The starting design is a nanobody against a sigma factor from Clostridioides difficile, possibly just one domain of that protein. It sits on a mostly helical surface, reaching it with all three CDR loops. Nothing here has been tested at the bench: structures and effects on binding all come from computation.

Target: MDKNKMLKTLVRKAQSGDELAFNDILNVLDKEIKINASIYAKYLEGIFEKDDLIAEAQAGLWKSIMNYKIEIEYVSAYFQKVIKNNILRLVNKSKTQKFTNEILVLNK

Starting nanobody: QVQLQESGGGLVQPGGSLRLSCAASGRTSVLKAMGWFRQAPGKGREFVASISRLFGSTDYTDSVKGRFTISRDNAKNTMYLQMNNLKPEDTATYYCARSLTVVRTRNEGQYAHWGQGTQVTVSS

A model of the two together, with the target as the first chain:
């Protein structure tokens, strides 16, 4: 089955409250999530780990699904952008959080 | 590493109430789903309840529906299980667990981190 067509069907089910459908979406996208998390984990600073990048991508996917409009023809490509953007957002946040944590440790 | 610590167990009479707490510590995302499992002596570990941080959605095994309530306090990074109208068959060691994903599940194998457990005994 075409991955894009499969994802569209699962998105409609998830939007109607089918949590198993959302879990299926995560399984379909698992490889993309883990690849992006592995690529960007080396830029993580502070208290964050690769597992946090995976979780952030999953949460971002859920939010985008609830705001998804049927008009998006290439939903697979859209979700890949959502994955990358949410991972990068946490990487960037980690750099600010690291400096804050280091200051707090030094002041004790 | 994530560490989970249960508390709030004890001995209670049938019909009584207890509130279990699961404090999570360590470096981790608070977005992952969490759950409660229980294990009676000589039996396997069974699903009790789960909660997703996304929308606060919850799931319960049939035997506790209407009696147990799972919740989270995000500021304290703590999950709770309010247990009302306790019955002798609720006697077990209760474990909190943190899922591999942000999606709640009944599948024990989808939980990566486990607490050491807290004993709940319901006896007259």
């Amino acid at each position: 089955m075409d991955k894009n067509k499969m994802l569209k069907t699962l998105v409609r089910k998830a939007q109607s409250g089918d949590e198993l459908a959302f879990n299926d979406i995560l399984n379909v996208l698992d490889k993309e999530i883990k690849i992006n998390a592995s690529i960007y984990a080396k830029y993580l600073e502070g208290i964050f780990e690769k597992d946090d990048l995976i979780a952030e991508a999953q949460a971002g996917l859920w939010k985008s699904i609830m705001n998804y409009k049927i008009e998006i023809e290439y939903v697979s490509a859209y979700f890949q952008k959502v994955i990358k953007n949410n991972i990068l957002r946490l990487v960037n946040k980690s750099k600010t959080q690291k400096f804050t944590n280091e200051i707090l440790v030094l002041n004790k | 590493q994530v560490q989970l610590q249960e508390s709030g167990g004890g001995l209670v009479q049938p019909g009584g109430s207890l509130r279990l707490s699961c404090a999570a510590s360590g470096r981790t995302s608070v977005l992952k789903a969490m759950g409660w499992f229980r294990q009676a002596p000589g039996k396997g570990r069974e699903f009790v309840a789960s909660i997703s941080r996304l929308f606060g959605s919850t799931d319960y095994t049939d035997s506790v529906k209407g009696r147990f309530t799972i919740s989270r306090d995000n500021a304290k990074n703590t999950m709770y299980l309010q247990m009302n109208n306790l019955k002798p068959e609720d006697t077990a060691t209760y474990y909190c667990a943190r899922s591999l994903t942000v999606v709640r599940t009944r599948n024990e194998g989808q939980y990566a981190h486990w607490g050491q457990g807290t004993q709940v005994t319901v006896s007259s």

Numbering runs sequentially along each chain and follows no antibody scheme. CDR1 lies against the target's Ile47, Asp51, Asp52, Ala55 and Ala59. CDR2 covers Ala59 and Trp62 and hydrogen-bonds to Glu19, while CDR3 meets Glu19, Phe22, Asn23, Ala55 and Gln58.

Each variant is compared with the parent sequence, the best design so far. Mutated residues always belong to the nanobody, and their contact partners to the target.

## Variant 1

Problem: Arg98 has no steady partner, while Val102 rests against Ala55 and Gln58 and makes a backbone hydrogen bond to Gln58. What do Arg98 to Asn and Val102 to Leu do in CDR3?

Solution: The variant comes out behind in the prediction, with no reliable placement on the target. Leucine may fit valine's space poorly, but either mutation could be responsible.

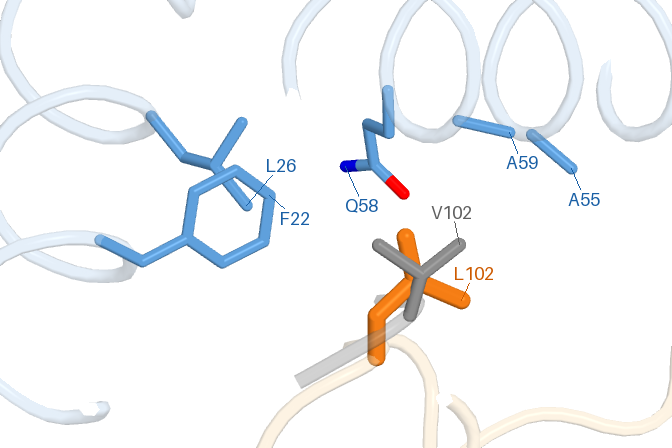
Val102 to Leu near Phe22, Ala55 and Gln58, with the old side chain gray, the new one orange and target residues blue. Only one of the repeated predictions is pictured each time, with dashes for its possible hydrogen bonds; the text goes by what most predictions agree on, which may be fewer bonds.

## Variant 2

Problem: Thr101 grazes Leu26 and Gln58, and Val103 leans on Phe22 and Asn23. How do Thr101 to His and Val103 to Ser fare?

Solution: They score below the parent sequence, and the binding geometry is uncertain. Serine offers Phe22 less nonpolar surface, and histidine may crowd the loop.

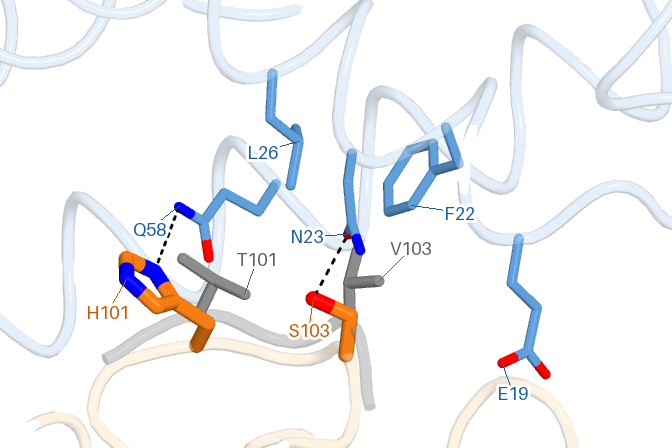
Val103 to Ser and Thr101 to His near Phe22, Asn23, Leu26 and Gln58.

## Variant 3

Problem: Leu54 in CDR2 lies against Ala59 and Trp62. What follows from Leu54 to Lys, joined by Arg98 to Tyr at the unpartnered position and Val102 to Ile beside Ala55 and Gln58?

Solution: The trio is predicted to be harmful and yields no dependable pose. A charge on that nonpolar patch is one possible cause.

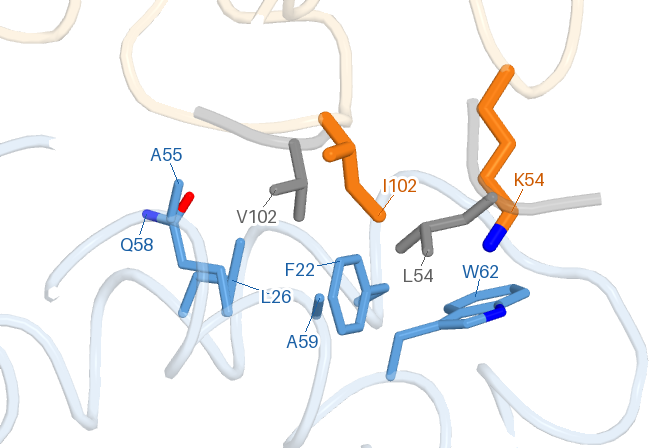
Val102 to Ile and Leu54 to Lys near Ala55, Gln58, Ala59 and Trp62.

## Variant 4

Problem: Ser29 in CDR1 touches Asp52 and bonds to it through the backbone, while Arg104 in CDR3 forms a salt bridge with Glu19. What about Ser29 to Arg with Arg104 to Tyr?

Solution: This pair is expected to reduce affinity, and its placement is unresolved. Tyrosine cannot keep the salt bridge, which may outweigh anything the new arginine offers.

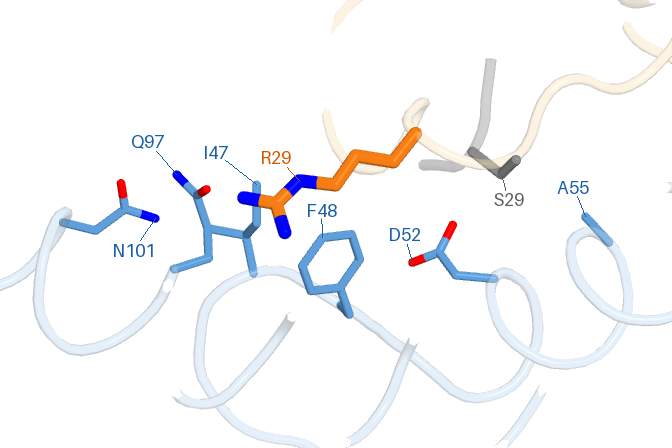
Ser29 to Arg, laid onto the earlier design's pose, near Ile47, Phe48 and Asp52.

## Variant 5

Problem: Val102 contacts Ala55 and Gln58, and Arg104 pairs with Glu19. What is the effect of Val102 to Ala and Arg104 to Leu?

Solution: The variant scores below its parent, without a trustworthy pose. Less packing surface and a missing positive charge could both contribute.

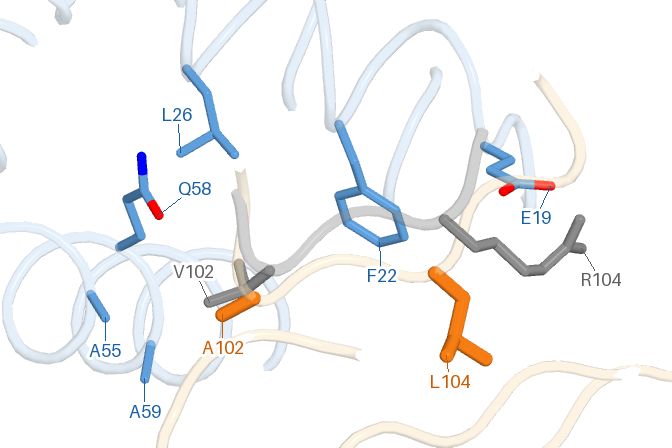
Val102 to Ala and Arg104 to Leu near Glu19, Ala55 and Gln58.

## Variant 6

Problem: Phe55 in CDR2 rests on Trp62, Thr101 brushes Leu26 and Gln58, and Val102 meets Ala55 and Gln58. How do Phe55 to Val, Thr101 to His and Val102 to Glu compare?

Solution: They come out behind in the prediction, with no clear docking arrangement. Glutamate may be unwelcome on an already acidic surface, though its effect is not isolated.

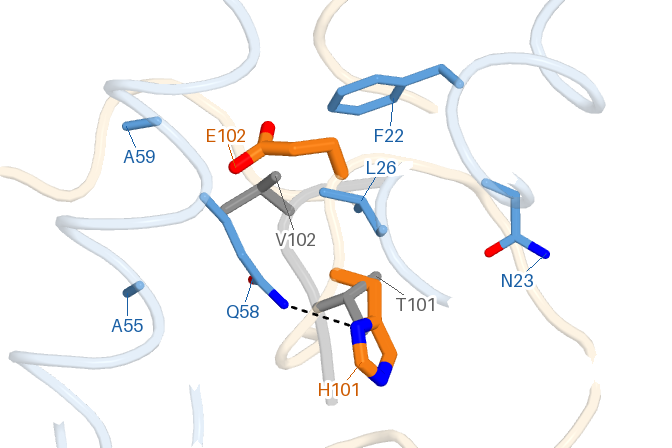
Val102 to Glu and Thr101 to His near Phe22, Leu26, Ala55 and Gln58.

## Variant 7

Problem: Arg98 lacks a stable contact, and Val103 sits against Phe22 and Asn23. What happens with Arg98 to Asn and Val103 to Leu?

Solution: Reduced affinity is expected, and the model settles on no convincing pose. Leucine keeps the nonpolar character, so its shape or the lost arginine may matter.

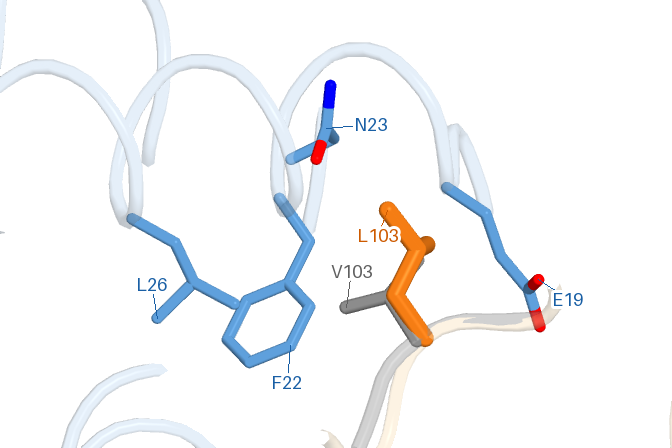
Val103 to Leu near Glu19, Phe22, Asn23 and Leu26.

## Variant 8

Problem: Ser57 in CDR2 hydrogen-bonds to Glu19, whereas Arg98 has no regular partner. Where do Ser57 to Asp and Arg98 to Met lead?

Solution: The combination is predicted to be harmful, leaving the pose in doubt. Aspartate could repel Glu19, and both mutations make the nanobody more negative.

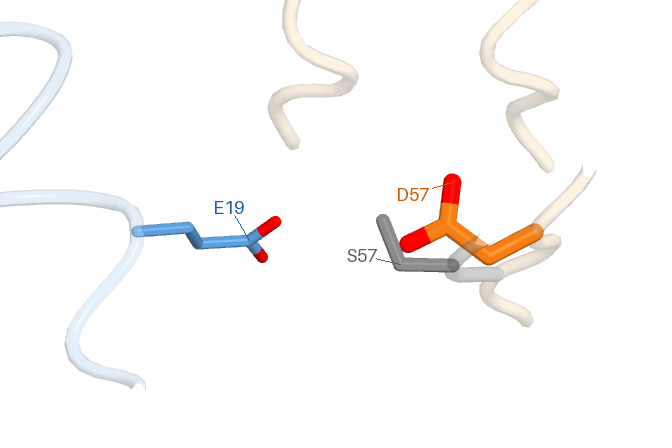
Ser57 to Asp beside Glu19.

## Variant 9

Problem: Leu54 covers Ala59 and Trp62, Thr101 skims Leu26 and Gln58, and Arg104 bridges to Glu19. What comes of Leu54 to Ser, Thr101 to Leu and Arg104 to Asn?

Solution: The variant scores below the parent sequence and cannot be placed with confidence. Giving up both a hydrophobic contact and a charge pair is a plausible reason.

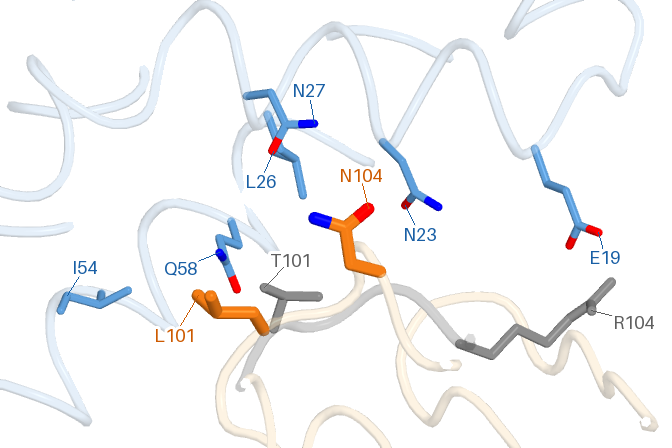
Thr101 to Leu and Arg104 to Asn near Glu19, Leu26 and Gln58.

## Variant 10

Problem: Leu54 meets Ala59 and Trp62, Leu100 in CDR3 just reaches Gln58, and Val102 contacts Ala55 and Gln58. How do Leu54 to Ile, Leu100 to Asn and Val102 to Phe perform?

Solution: They come out behind in the prediction, with no firm pose. Position 102 may need valine's particular shape, although none of its replacements is tested alone.

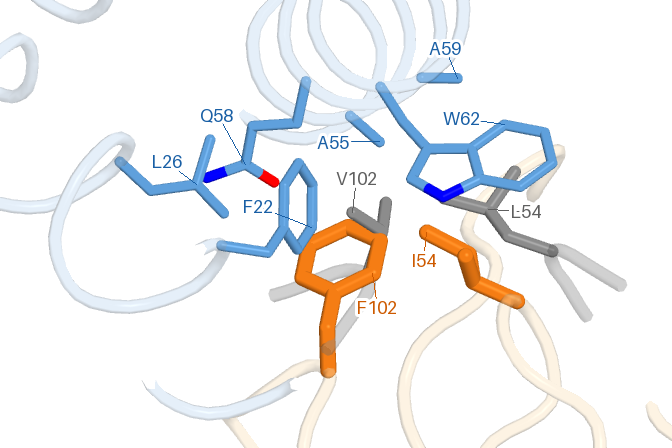
Val102 to Phe and Leu54 to Ile near Ala55, Gln58, Ala59 and Trp62.

## Variant 11

Problem: Phe55 lies on Trp62, and Leu100 makes only glancing contact with Gln58. What do Phe55 to Leu and Leu100 to Arg bring?

Solution: The pair is expected to enhance affinity greatly, and this variant becomes the parent sequence. Leu55 nestles against Glu19 and Phe22 as well as Trp62, while Arg100 forms a salt bridge with Asp51. The nanobody's Arg27 and Val30 also gain contacts with Phe48 and Ala55, respectively. Broader packing and the new charge pair may both help.

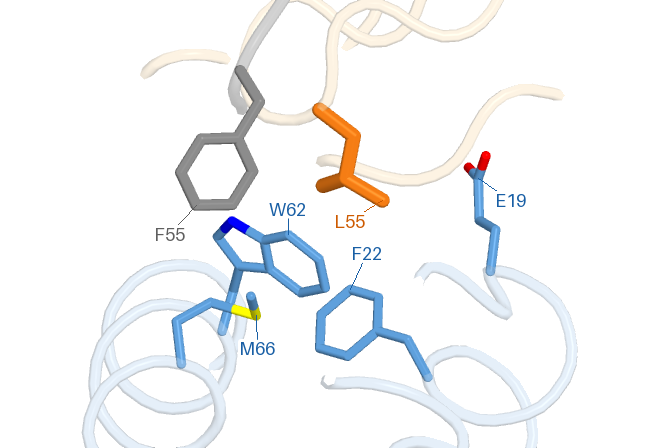
Phe55 to Leu among Glu19, Phe22, Trp62 and Met66.

## Variant 12

Problem: In this parent's CDR1, Leu31 has no steady contact, while Lys32 touches Ala55 and forms a salt bridge with Asp52. What changes with Leu31 to Tyr and Lys32 to Arg?

Solution: The variant scores above its parent, and both mutations are carried forward. Tyr31 lies along Glu56, Ala59 and Lys63, hydrogen-bonding to the lysine. Arg32 keeps Ala55 and bridges to both Glu49 and Asp52, as its broad charged tip allows, and the nanobody's Arg98 now pairs with Asp52 too. These gains apparently outweigh the contacts that its Arg27 and Val30 lose with Ile47 and Ala55.

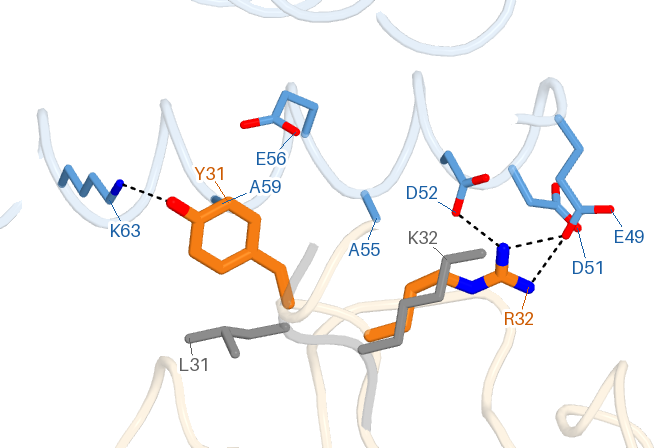
Lys32 to Arg and Leu31 to Tyr near Glu49, Asp52, Glu56, Ala59 and Lys63.

## Variant 13

Problem: Thr28 in CDR1 leans on Ile47, and Leu55 spans Glu19, Phe22 and Trp62. What results from Thr28 to Ser and Leu55 to Thr?

Solution: Together they are predicted to be harmful, so the parent stays. Ser28 only brushes Ile47 and Phe48. Thr55 still touches Glu19 and Trp62 and adds a hydrogen bond to Glu19, but loses Phe22. The bond probably fails to repay the reduced packing at the two positions.

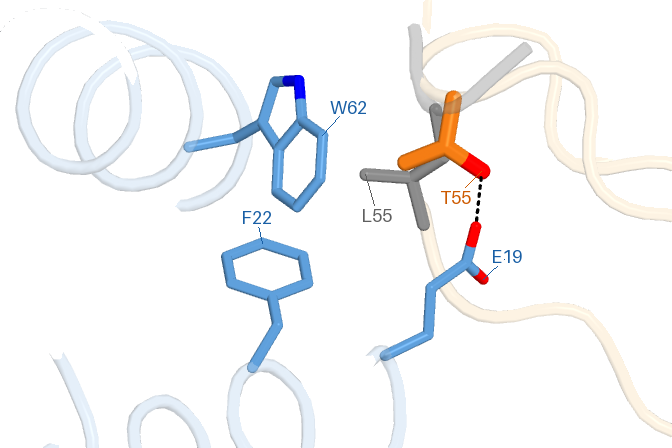
Leu55 to Thr beside Glu19, Phe22 and Trp62.

## Variant 14

Problem: Leu54 rests on Ala59 and Trp62, and Ser57 bonds to Glu19. How does CDR2 respond to Leu54 to Phe and Ser57 to Tyr?

Solution: The variant comes out far behind in the prediction and is dropped. Phe54 keeps the same partners. Tyr57 lies against Gly17 and Glu19, but its hydrogen bond goes to the Gly17 backbone instead, and the nanobody's Leu55 loses Glu19. The larger rings may disturb the loop's fit.

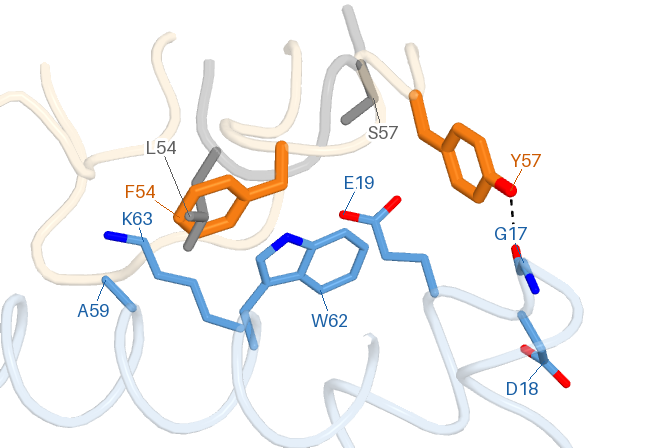
Leu54 to Phe and Ser57 to Tyr near Gly17, Glu19, Ala59 and Trp62.

## Variant 15

Problem: Arg53 in CDR2 and Ala112 in CDR3 have no steady partners, and Thr101 grazes Gln58. What do Arg53 to Thr, Thr101 to Gly and Ala112 to Ser do?

Solution: They are predicted to be helpful, and all three enter the parent sequence. Thr53 remains unpartnered, Gly101 still grazes Gln58, and Ser112 lightly touches Glu49 and Asp51. The nanobody's Arg32 and Arg100 now press against Asp51. Glycine might let CDR3 settle better, but the mutated residues' own contacts explain little.

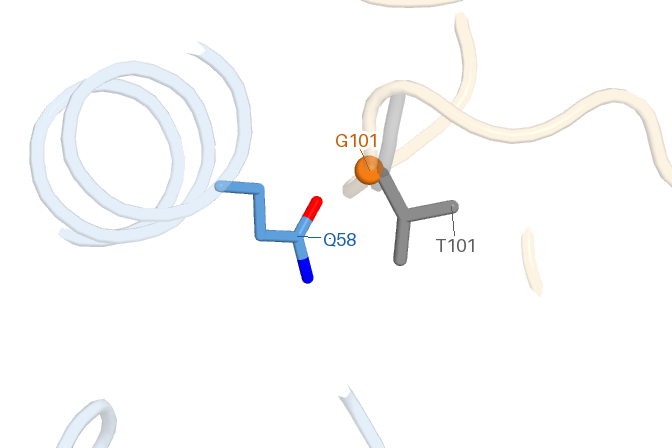
Thr101 to Gly beside Gln58.

## Variant 16

Problem: Tyr31 contacts Glu56 and Ala59 and bonds to Lys63, while Ser57 bonds to Glu19. What is the outcome of Tyr31 to Leu with Ser57 to Arg?

Solution: A large reduction in affinity is expected, and the parent is kept. Leu31 holds no steady contact. Arg57 touches Glu19 without forming a salt bridge and bonds to the Gly17 backbone. The nanobody's Ser52 gains a hydrogen bond to Glu19, but its Leu55 loses Glu19 and Phe22. Both the missing tyrosine and crowding at position 57 may be costly.

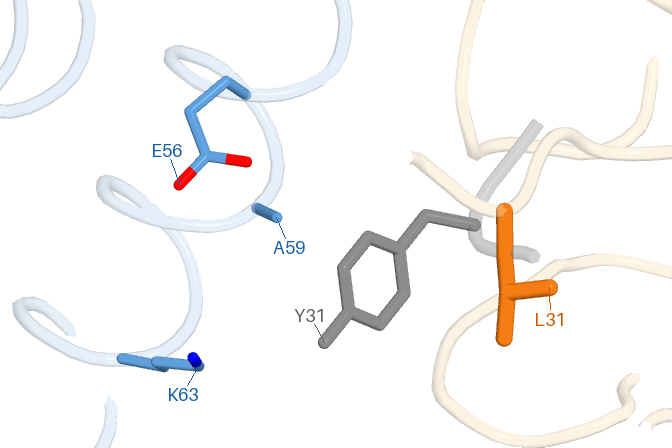
Tyr31 to Leu near Glu56, Ala59 and Lys63.

## The resulting design

Variant 15 is the best overall, scoring far above the start with a confidently predicted interface. It carries Leu31 to Tyr, Lys32 to Arg, Arg53 to Thr, Phe55 to Leu, Leu100 to Arg, Thr101 to Gly and Ala112 to Ser.

Final nanobody: QVQLQESGGGLVQPGGSLRLSCAASGRTSVYRAMGWFRQAPGKGREFVASISTLLGSTDYTDSVKGRFTISRDNAKNTMYLQMNNLKPEDTATYYCARSRGVVRTRNEGQYSHWGQGTQVTVSS

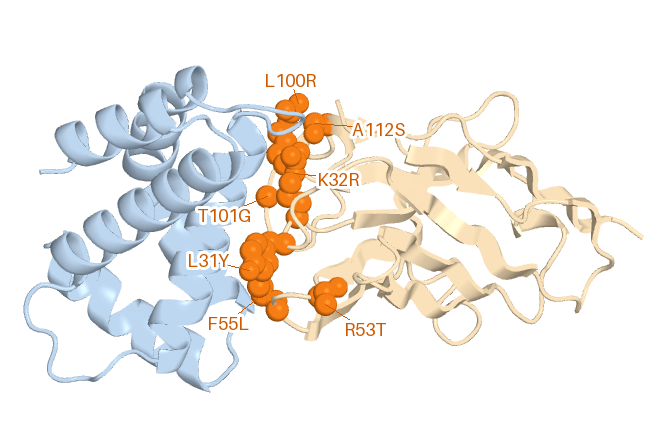
The whole final complex, with the target pale blue, the nanobody pale orange and side chains that differ from the start as orange spheres.

The predictions favor positive charge facing the target's acidic residues: the nanobody's Arg32 at Glu49 and Asp52, Arg98 at Asp52, Arg100 at Asp51 and Arg104 at Glu19. Its Ser57 and His113 add hydrogen bonds to Glu19 and Glu49, respectively, and Tyr31 supplies a ring and a hydrogen bond near Lys63.

They also favor modest aliphatic side chains over the target's Phe22, Ala55, Ala59 and Trp62, with leucines at nanobody positions 54 and 55 and valines at 102 and 103. They disfavor replacing those residues, removing Arg98 or Arg104, and putting bulk or charge at position 57. Since every variant combines mutations, these preferences for individual positions remain inferences.